# A helical minibinder against archaeal ribosomal protein eS6

The target is eS6, a protein of the archaeal small ribosomal subunit. The site spans several β-strands and their neighbouring loops, which a 92-residue helical binder meets mainly with its third and fourth helices. All structures and outcomes here are computed, and none has been measured.

Target sequence: MTYRVVISQKDRAMQITVEPNNFLKAFLGKKIGDTIDGGLIGYPGYEFIITGGSDVAGFPMRKDVAGGIKKRILVSKPCTGVRGKRIKKGDRIRILVRGNTITDQIVQVNCVVTKEGKVQLFIDKKEGDADAAPAEGAEAAKDDKKKKKK

Starting binder: HRRMLSRRELRREIERYADRIVYAPLEEIERVLREMRRAIRSRRVSGELREKALLIYAIFRAMWLWKKDEWEEKRENIRLEFQTVIDFLLDQ

The predicted pose of the binder on its target:
């Protein structure tokens, strides 16, 4: 099972893969809004706050659902312009979510930096463009070519 | 002269971007993300609100980059994950 953490600071984010034992030591039993020690995931001196996450099946964590449970909730379907369809305010769908507490079934955690350690997470050169997690797409090379030659 | 946006006004704009990002055709999502970043940077908002909005943008982009293979299948899950982030960072 692969455990991933998204760490965000300023306008940049990165994803790291964390060893299962370290992930569980750092996050098991924590809730959305809890602070965690970055030393357990390789960033000593840092502190992060958990903003959310998702489980192995992709069910998202919800701040307003207590515990580490799965729960089916009613949510309003959004109005989306992309599909060209407006959804009326009464429309609701039932979706499975996870509660606000991290269990061993949570495989992705989103967090933000609240205390910075000595080592910078994001370095200079690509600061304007450095929300780069490793690009799975082919766009990494295109940023260079975007230099208008004129 | 444009006045400063309130937290509530900024939240509404971010929620519109979240919906656009979640439901856009896959080939347009990166463009919508770039538009969102540009809009946040150009808005007249407090430094605190701008920082929070940029964090939200960064998280949205990170989720797109790492979930694109399942995006169409899991759109509603991703929308709720986006909402949790928005609620945490901008809800007061």
């Amino acid at each position: 099972m692969t455990y991933r953490v998204v760490i965000s600071q300023k306008d940049r984010a990165m994803q790291i893969t964390v060893e299962p034992n370290n992930f569980l030591k750092a996050f098991l039993g924590k809730k959305i809004g809890d602070t965690i020690d970055g030393g357990l995931i390789g960033y000593p001196g840092y502190e992060f706050i958990i903003t959310g996450g998702s489980d192995v099946a992709g069910f998202p964590m919800r701040k307003d659902v207590a515990g580490g449970i799965k729960k089916r909730i009613l949510v309003s379907k959004p109005c989306t312009g992309v599909r060209g369809k407006r959804i009326k305010k009464g429309d609701r769908i039932r979706i499975l979510v996870r509660g606000n507490t991290i269990t061993d079934q949570i495989v992705q955690v989103n967090c933000v930096v609240t205390k910075e350690g000595k080592v910078q997470l994001f370095i200079d050169k690509k600061e304007g463009d450095a929300d780069a997690a490793p690009a799975e797409g082919a766009e990494a090379a295109k940023d260079d070519k975007k230099k208008k030659k004129k | 002269h444009r006045r400063m946006l309130s937290r509530r006004e900024l939240r509404r704009e971010i929620e519109r971007y979240a919906d656009r990002i979640v439901y856009a055709p896959l080939e347009e999502i990166e463009r919508v993300l770039r538009e969102m970043r540009r809009a946040i940077r150009s808005r007249r908002v407090s430094g605190e609100l701008r920082e929070k909005a940029l964090l939200i943008y960064a998280i949205f982009r990170a989720m797109w980059l790492w979930k694109k293979d399942e995006w169409e299948e899991k759109r509603e899950n991703i929308r709720l994950e986006f909402q949790t982030v928005i609620d945490f960072l901008l809800d007061q």

Each mutant is compared with the working design, the best binder up to that point.

## Helix 4 and the loop after helix 1

The mutation p.Glu81Gln changes a helix 4 residue that hydrogen-bonds to target Asn110. The prediction is far worse than for the working design, here the starting binder. No reliable binding arrangement emerges. Glutamine keeps the size but not the charge, which suggests that the carboxylate matters.

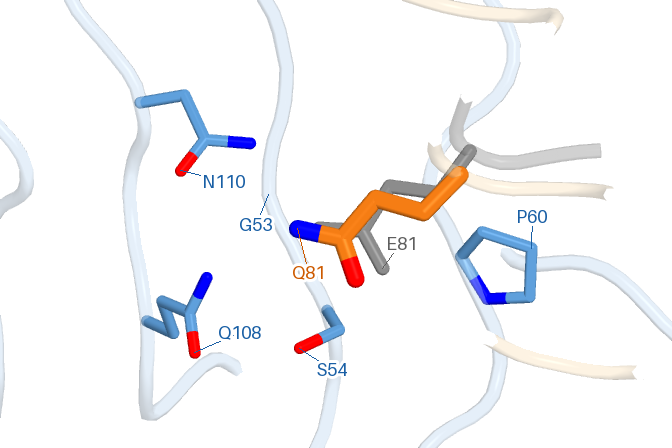
Binder p.Glu81Gln near target Gln108 and Asn110, with the old side chain gray, the new one orange and target residues blue. Each close-up shows one of several predicted models, with close polar atoms joined by dashes; the text follows the consensus of the predictions, so the two can differ.

In p.Pro25Val, the original loop residue has no consistent contact with the target. This mutant is predicted to bind far less avidly than the working design, and it cannot be placed with confidence. Contacts do not explain this, though proline's rigidity may help position the adjoining helices.

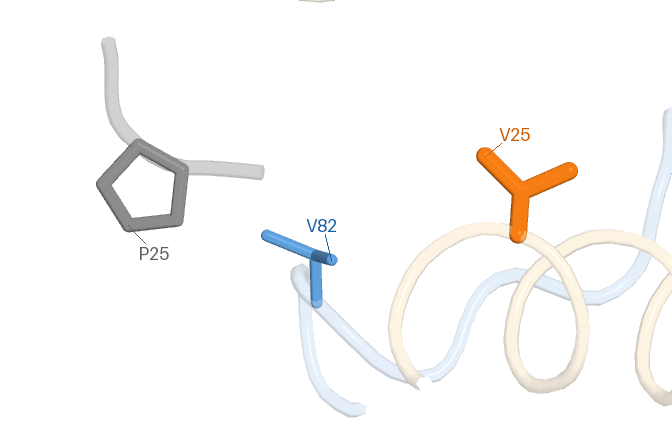
Binder p.Pro25Val, laid onto the earlier design's pose, near target Val82.

On helix 4, p.Leu80Met replaces a leucine resting against target Pro60, Val75 and Ile95. With it in place, the binder is predicted to roughly match the working design, which stays unchanged. The binder shifts, and methionine keeps Pro60 and Ile95 but loses Val75. This greasy patch apparently accepts either hydrophobic shape.

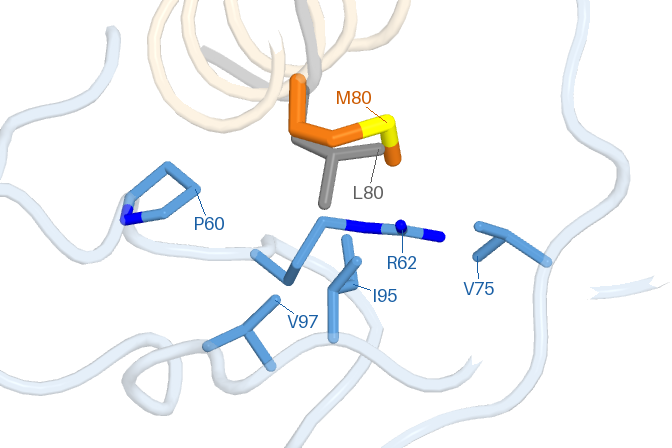
Binder p.Leu80Met beside target Pro60, Val75 and Ile95.

One turn away, p.Glu76Asp shortens an acid lying against target Ile93 and Ile95. It improves predicted binding, and the mutant becomes the working design. Asp76 hydrogen-bonds to the backbone of target Arg83, and binder Tyr23 gains contact with that arginine. The shorter acid may benefit from trading hydrophobic neighbours for a polar partner.

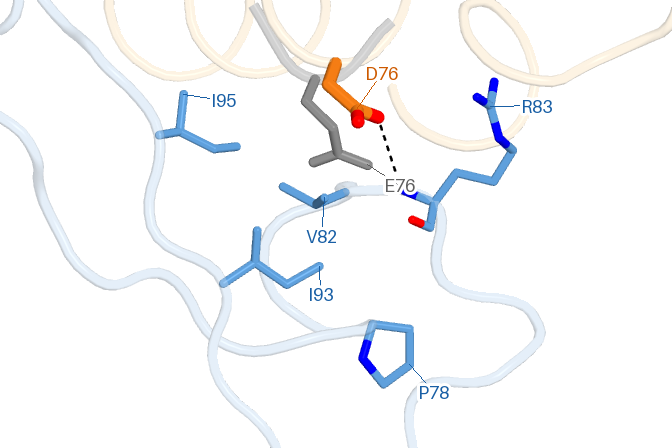
Binder p.Glu76Asp among target Arg83, Ile93 and Ile95.

## Helix 3 and the patch around target Thr80

The helix 3 mutation p.Lys67Val removes a lysine that only grazes target Ser54 and Gln108. Affinity is estimated to be far lower than that of the working design. Valine makes no lasting target contact. Binder Lys74 loses its hydrogen bond to the target Ala57 backbone, while binder Asn77 gains one to the Gly58 backbone. A long polar side chain may be needed to bridge this gap.

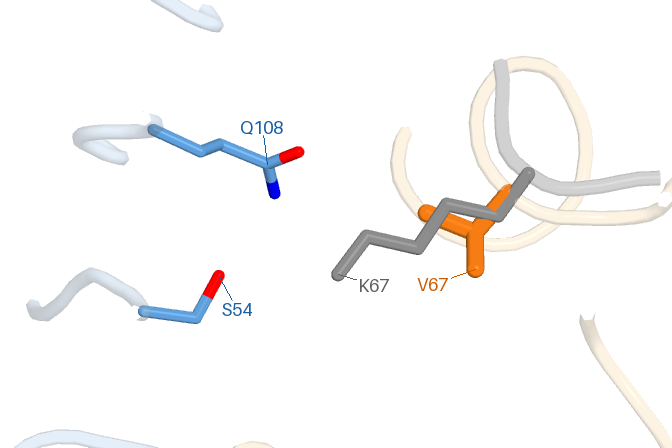
Binder p.Lys67Val opposite target Ser54 and Gln108.

On the same helix, p.Ala62Ile enlarges a residue in slight contact with target Val6 and Ala13. The computed result is far worse than the working design's, with no dependable model of the complex. There is probably too little room for a branched side chain.

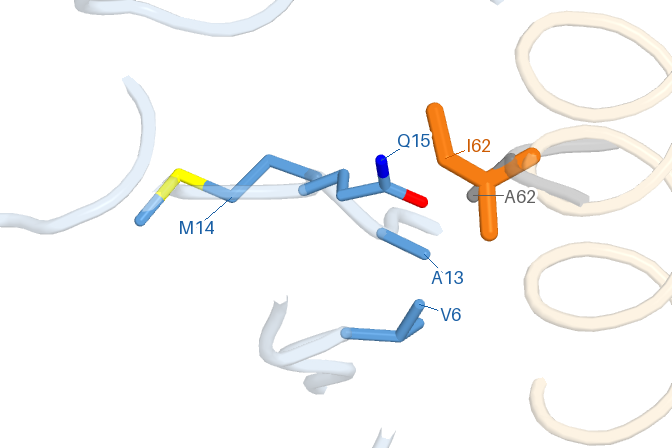
Binder p.Ala62Ile facing target Val6, Ala13 and Gln15.

Back on helix 4, p.Arg79Tyr replaces an arginine that now skims target Thr80, Gly81 and Val82. The mutant is expected to bind less avidly than the working design. Tyrosine settles against target Pro78, and binder Asp19 reaches Thr80. These gains apparently fail to make up for arginine's charge or hydrogen-bonding ability.

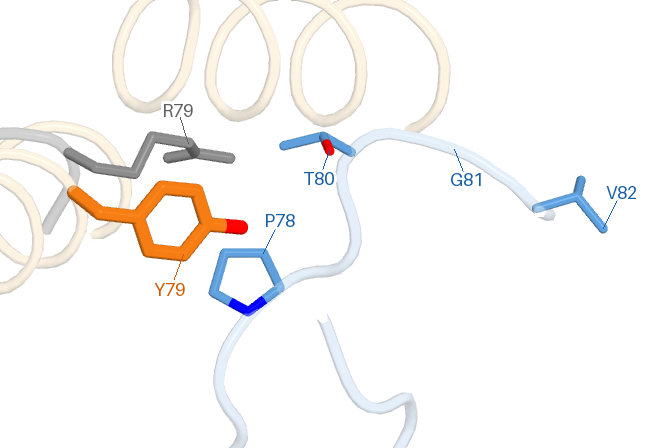
Binder p.Arg79Tyr near target Pro78, Thr80 and Val82.

On helix 1, p.Tyr23Arg changes a tyrosine that lies across target Gly81, Val82 and Arg83 and hydrogen-bonds to the Gly81 backbone. The binder is expected to perform about as well as the working design, and the mutation is not kept. It sits differently, with Arg23 against target Thr80, so this edge seems to allow more than one arrangement.

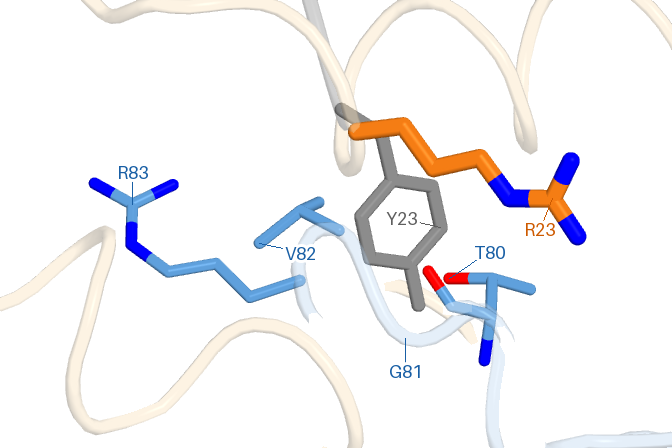
Binder p.Tyr23Arg alongside target Thr80, Gly81, Val82 and Arg83.

The mutation p.Arg79Met returns to the arginine that skims target Thr80 to Val82. It severely impairs predicted binding, leaving the binder's placement unresolved. Both replacements remove the guanidinium group, which suggests a role for it that the light contacts do not reveal.

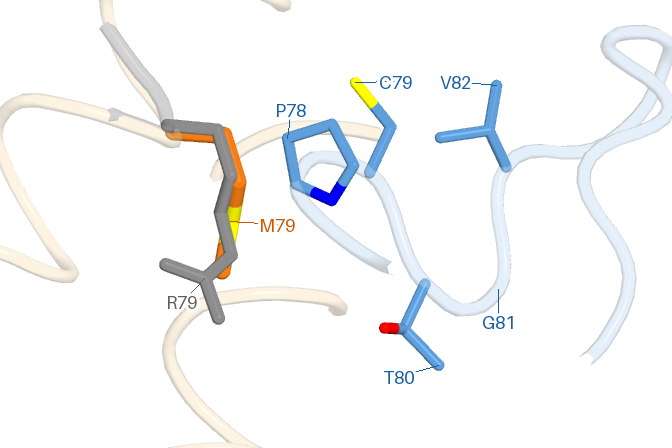
Binder p.Arg79Met near target Pro78, Thr80 and Gly81.

## The strand face and the Lys10 turn

Early in helix 3, p.Glu51Trp replaces an acid at the fringe of target Lys10. Estimated affinity is lower than that of the working design. Tryptophan does lie against Lys10, but the added contact may be worth less than a negative charge near that lysine.

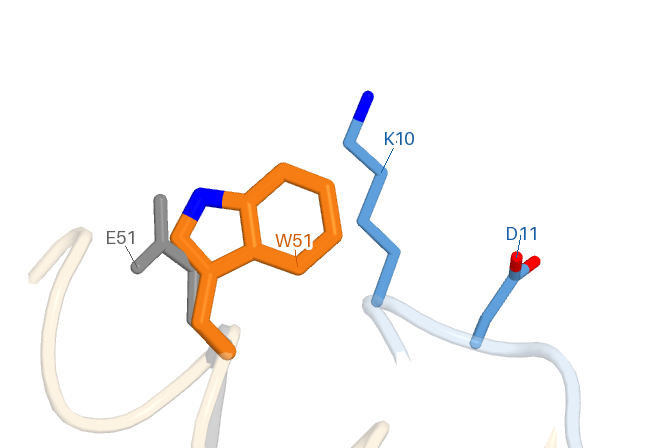
Binder p.Glu51Trp beside target Lys10 and Asp11.

The mutation p.Glu81Arg reverses the charge of a residue that now touches target Pro60 and hydrogen-bonds to both Gln108 and Asn110. The prediction is far worse than for the working design, and no convincing complex forms in the model. Arginine is bulkier and donates hydrogen bonds, so it probably cannot stand in for an acceptor.

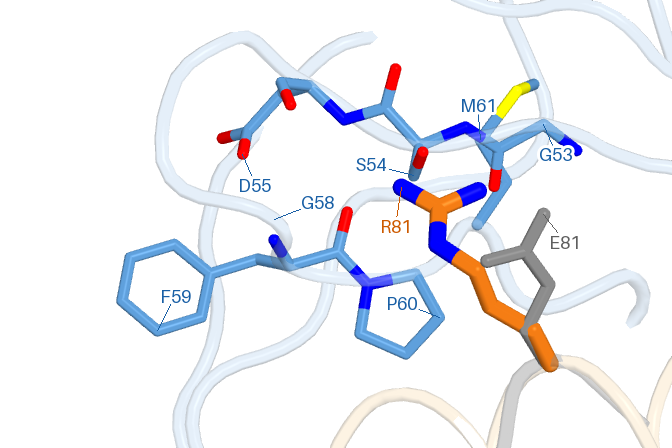
Binder p.Glu81Arg, laid onto the earlier design's pose, near target Gly53, Ser54 and Pro60.

In helix 3, p.Ile59Leu reshapes a side chain resting on target Ser8. The mutant is predicted to bind more avidly and becomes the working design, retaining Asp76. Leucine keeps the Ser8 contact, and the backbone of binder Leu55 gains a hydrogen bond to that serine, although binder Tyr23 loses contact with target Arg83. Moving the branch away from the backbone may seat the helix better on the strand.

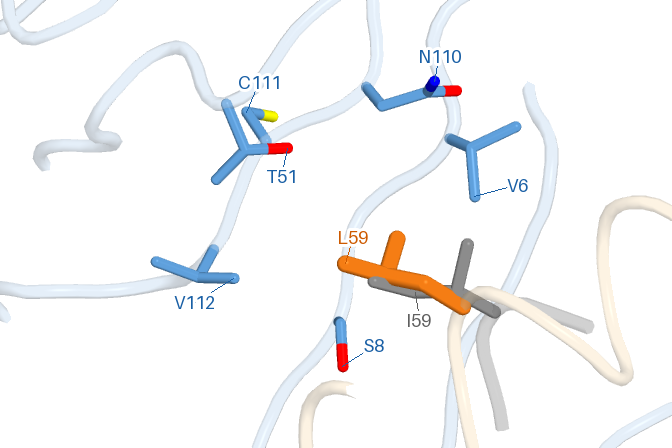
Binder p.Ile59Leu facing target Val6, Ser8 and Val112.

Two turns along, p.Trp66Leu replaces an aromatic residue lying against target Arg4 and Gln15. With it in place, the binder is predicted to outperform the working design, so it joins the other two retained mutations. Leucine keeps both partners and adds target Gln108. A compact aliphatic group may fit between these long side chains more easily than an indole.

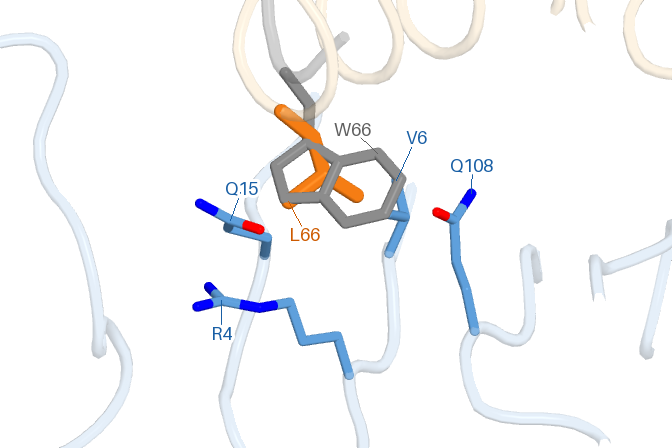
Binder p.Trp66Leu among target Arg4, Gln15 and Gln108.

On helix 4, p.Val85Ile extends a residue that just reaches target Thr51. It has little effect on predicted binding and is not adopted. Isoleucine brushes Thr51 and Asn110, probably too lightly to matter.

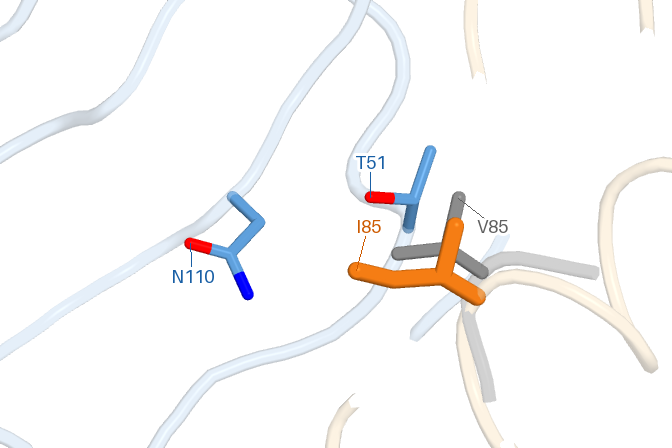
Binder p.Val85Ile near target Thr51 and Asn110.

The mutation p.Leu66Ile alters the new leucine touching target Arg4, Gln15 and Gln108. Affinity is estimated to be close to that of the working design, and leucine stays. Isoleucine retains only Gln15, which suggests that modest size counts for more here than the Arg4 or Gln108 contact.

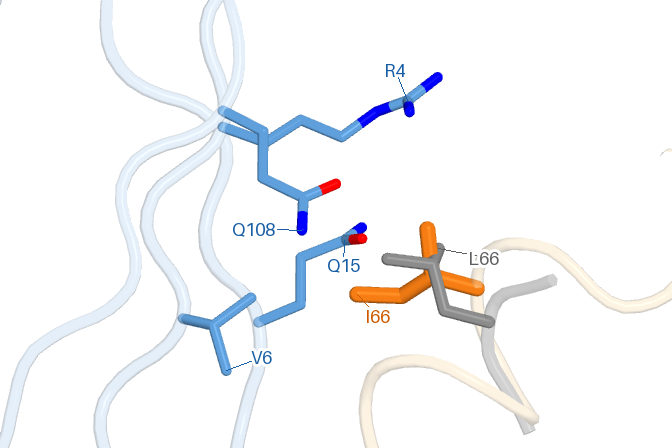
Binder p.Leu66Ile among target Arg4, Gln15 and Gln108.

Made in the current working design, p.Glu81Gln neutralizes the acid that touches target Pro60 and hydrogen-bonds to Gln108 and Asn110. The computed outcome is far worse. Glutamine keeps Pro60 but loses both hydrogen bonds, and binder Lys67 switches its hydrogen bond from target Ser54 to Gln108. Every substitution at position 81 thus points to a carboxylate organizing this polar cluster.

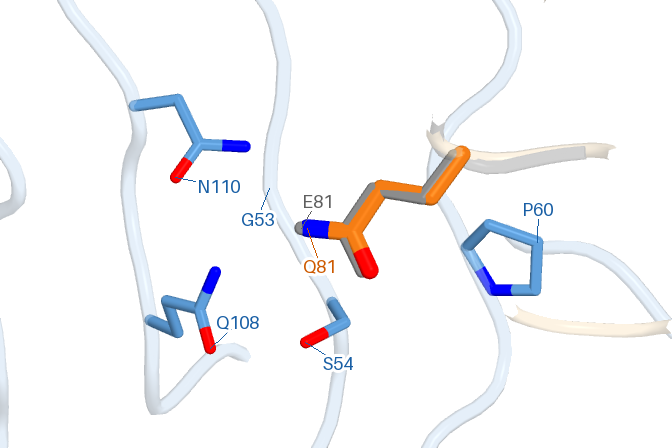
Binder p.Glu81Gln among target Ser54, Pro60, Gln108 and Asn110.

In helix 3, p.Leu55Gly removes a side chain covering target Ser8, Gln9, Lys10 and Val112, from a residue whose backbone hydrogen-bonds to Ser8 and Lys10. The mutant is predicted to bind far less avidly than the working design. Only the bond to the Lys10 backbone survives. The lost packing probably explains the drop, and glycine may also loosen the helix.

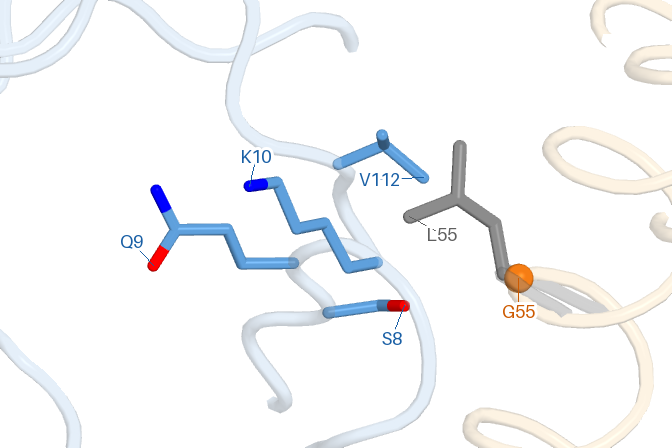
Binder p.Leu55Gly facing target Ser8, Gln9, Lys10 and Val112.

## The whole interface

The best design is p.Ile59Leu/p.Trp66Leu/p.Glu76Asp. It is predicted to bind far better than the starting binder, with a confidently modelled interface in which Asp76 now forms a salt bridge with target Lys77.

Final binder: HRRMLSRRELRREIERYADRIVYAPLEEIERVLREMRRAIRSRRVSGELREKALLIYALFRAMWLLKKDEWEEKRDNIRLEFQTVIDFLLDQ

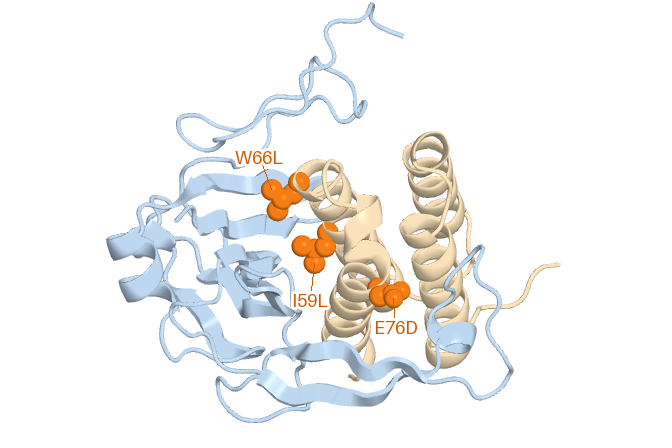
The final complex, with the target pale blue, the binder pale orange and side chains that differ from the start as orange spheres.

On binder helix 3, the predictions favor leucines at 55 and 59 over the target's Ser8 strand, a small residue at 62, lysine at 67 and a medium aliphatic side chain at 66. On helix 4, they favor glutamate at 81 facing target Gln108 and Asn110, a short acid at 76, arginine at 79 and a hydrophobe at 80 against target Pro60 and Ile95.

Binder Arg37 and Arg41 pair with target Asp11, and binder Phe88 rests against target Ile32, Ile49 and Thr51, but these positions are untested. Binder positions 23 and 85 each tolerate the one alternative tried.

The predictions argue against removing the charge at binder positions 51, 67, 79 or 81, adding bulk at 62 or stripping the side chain from 55. They also favor keeping Pro25, even though it has no consistent contact with the target.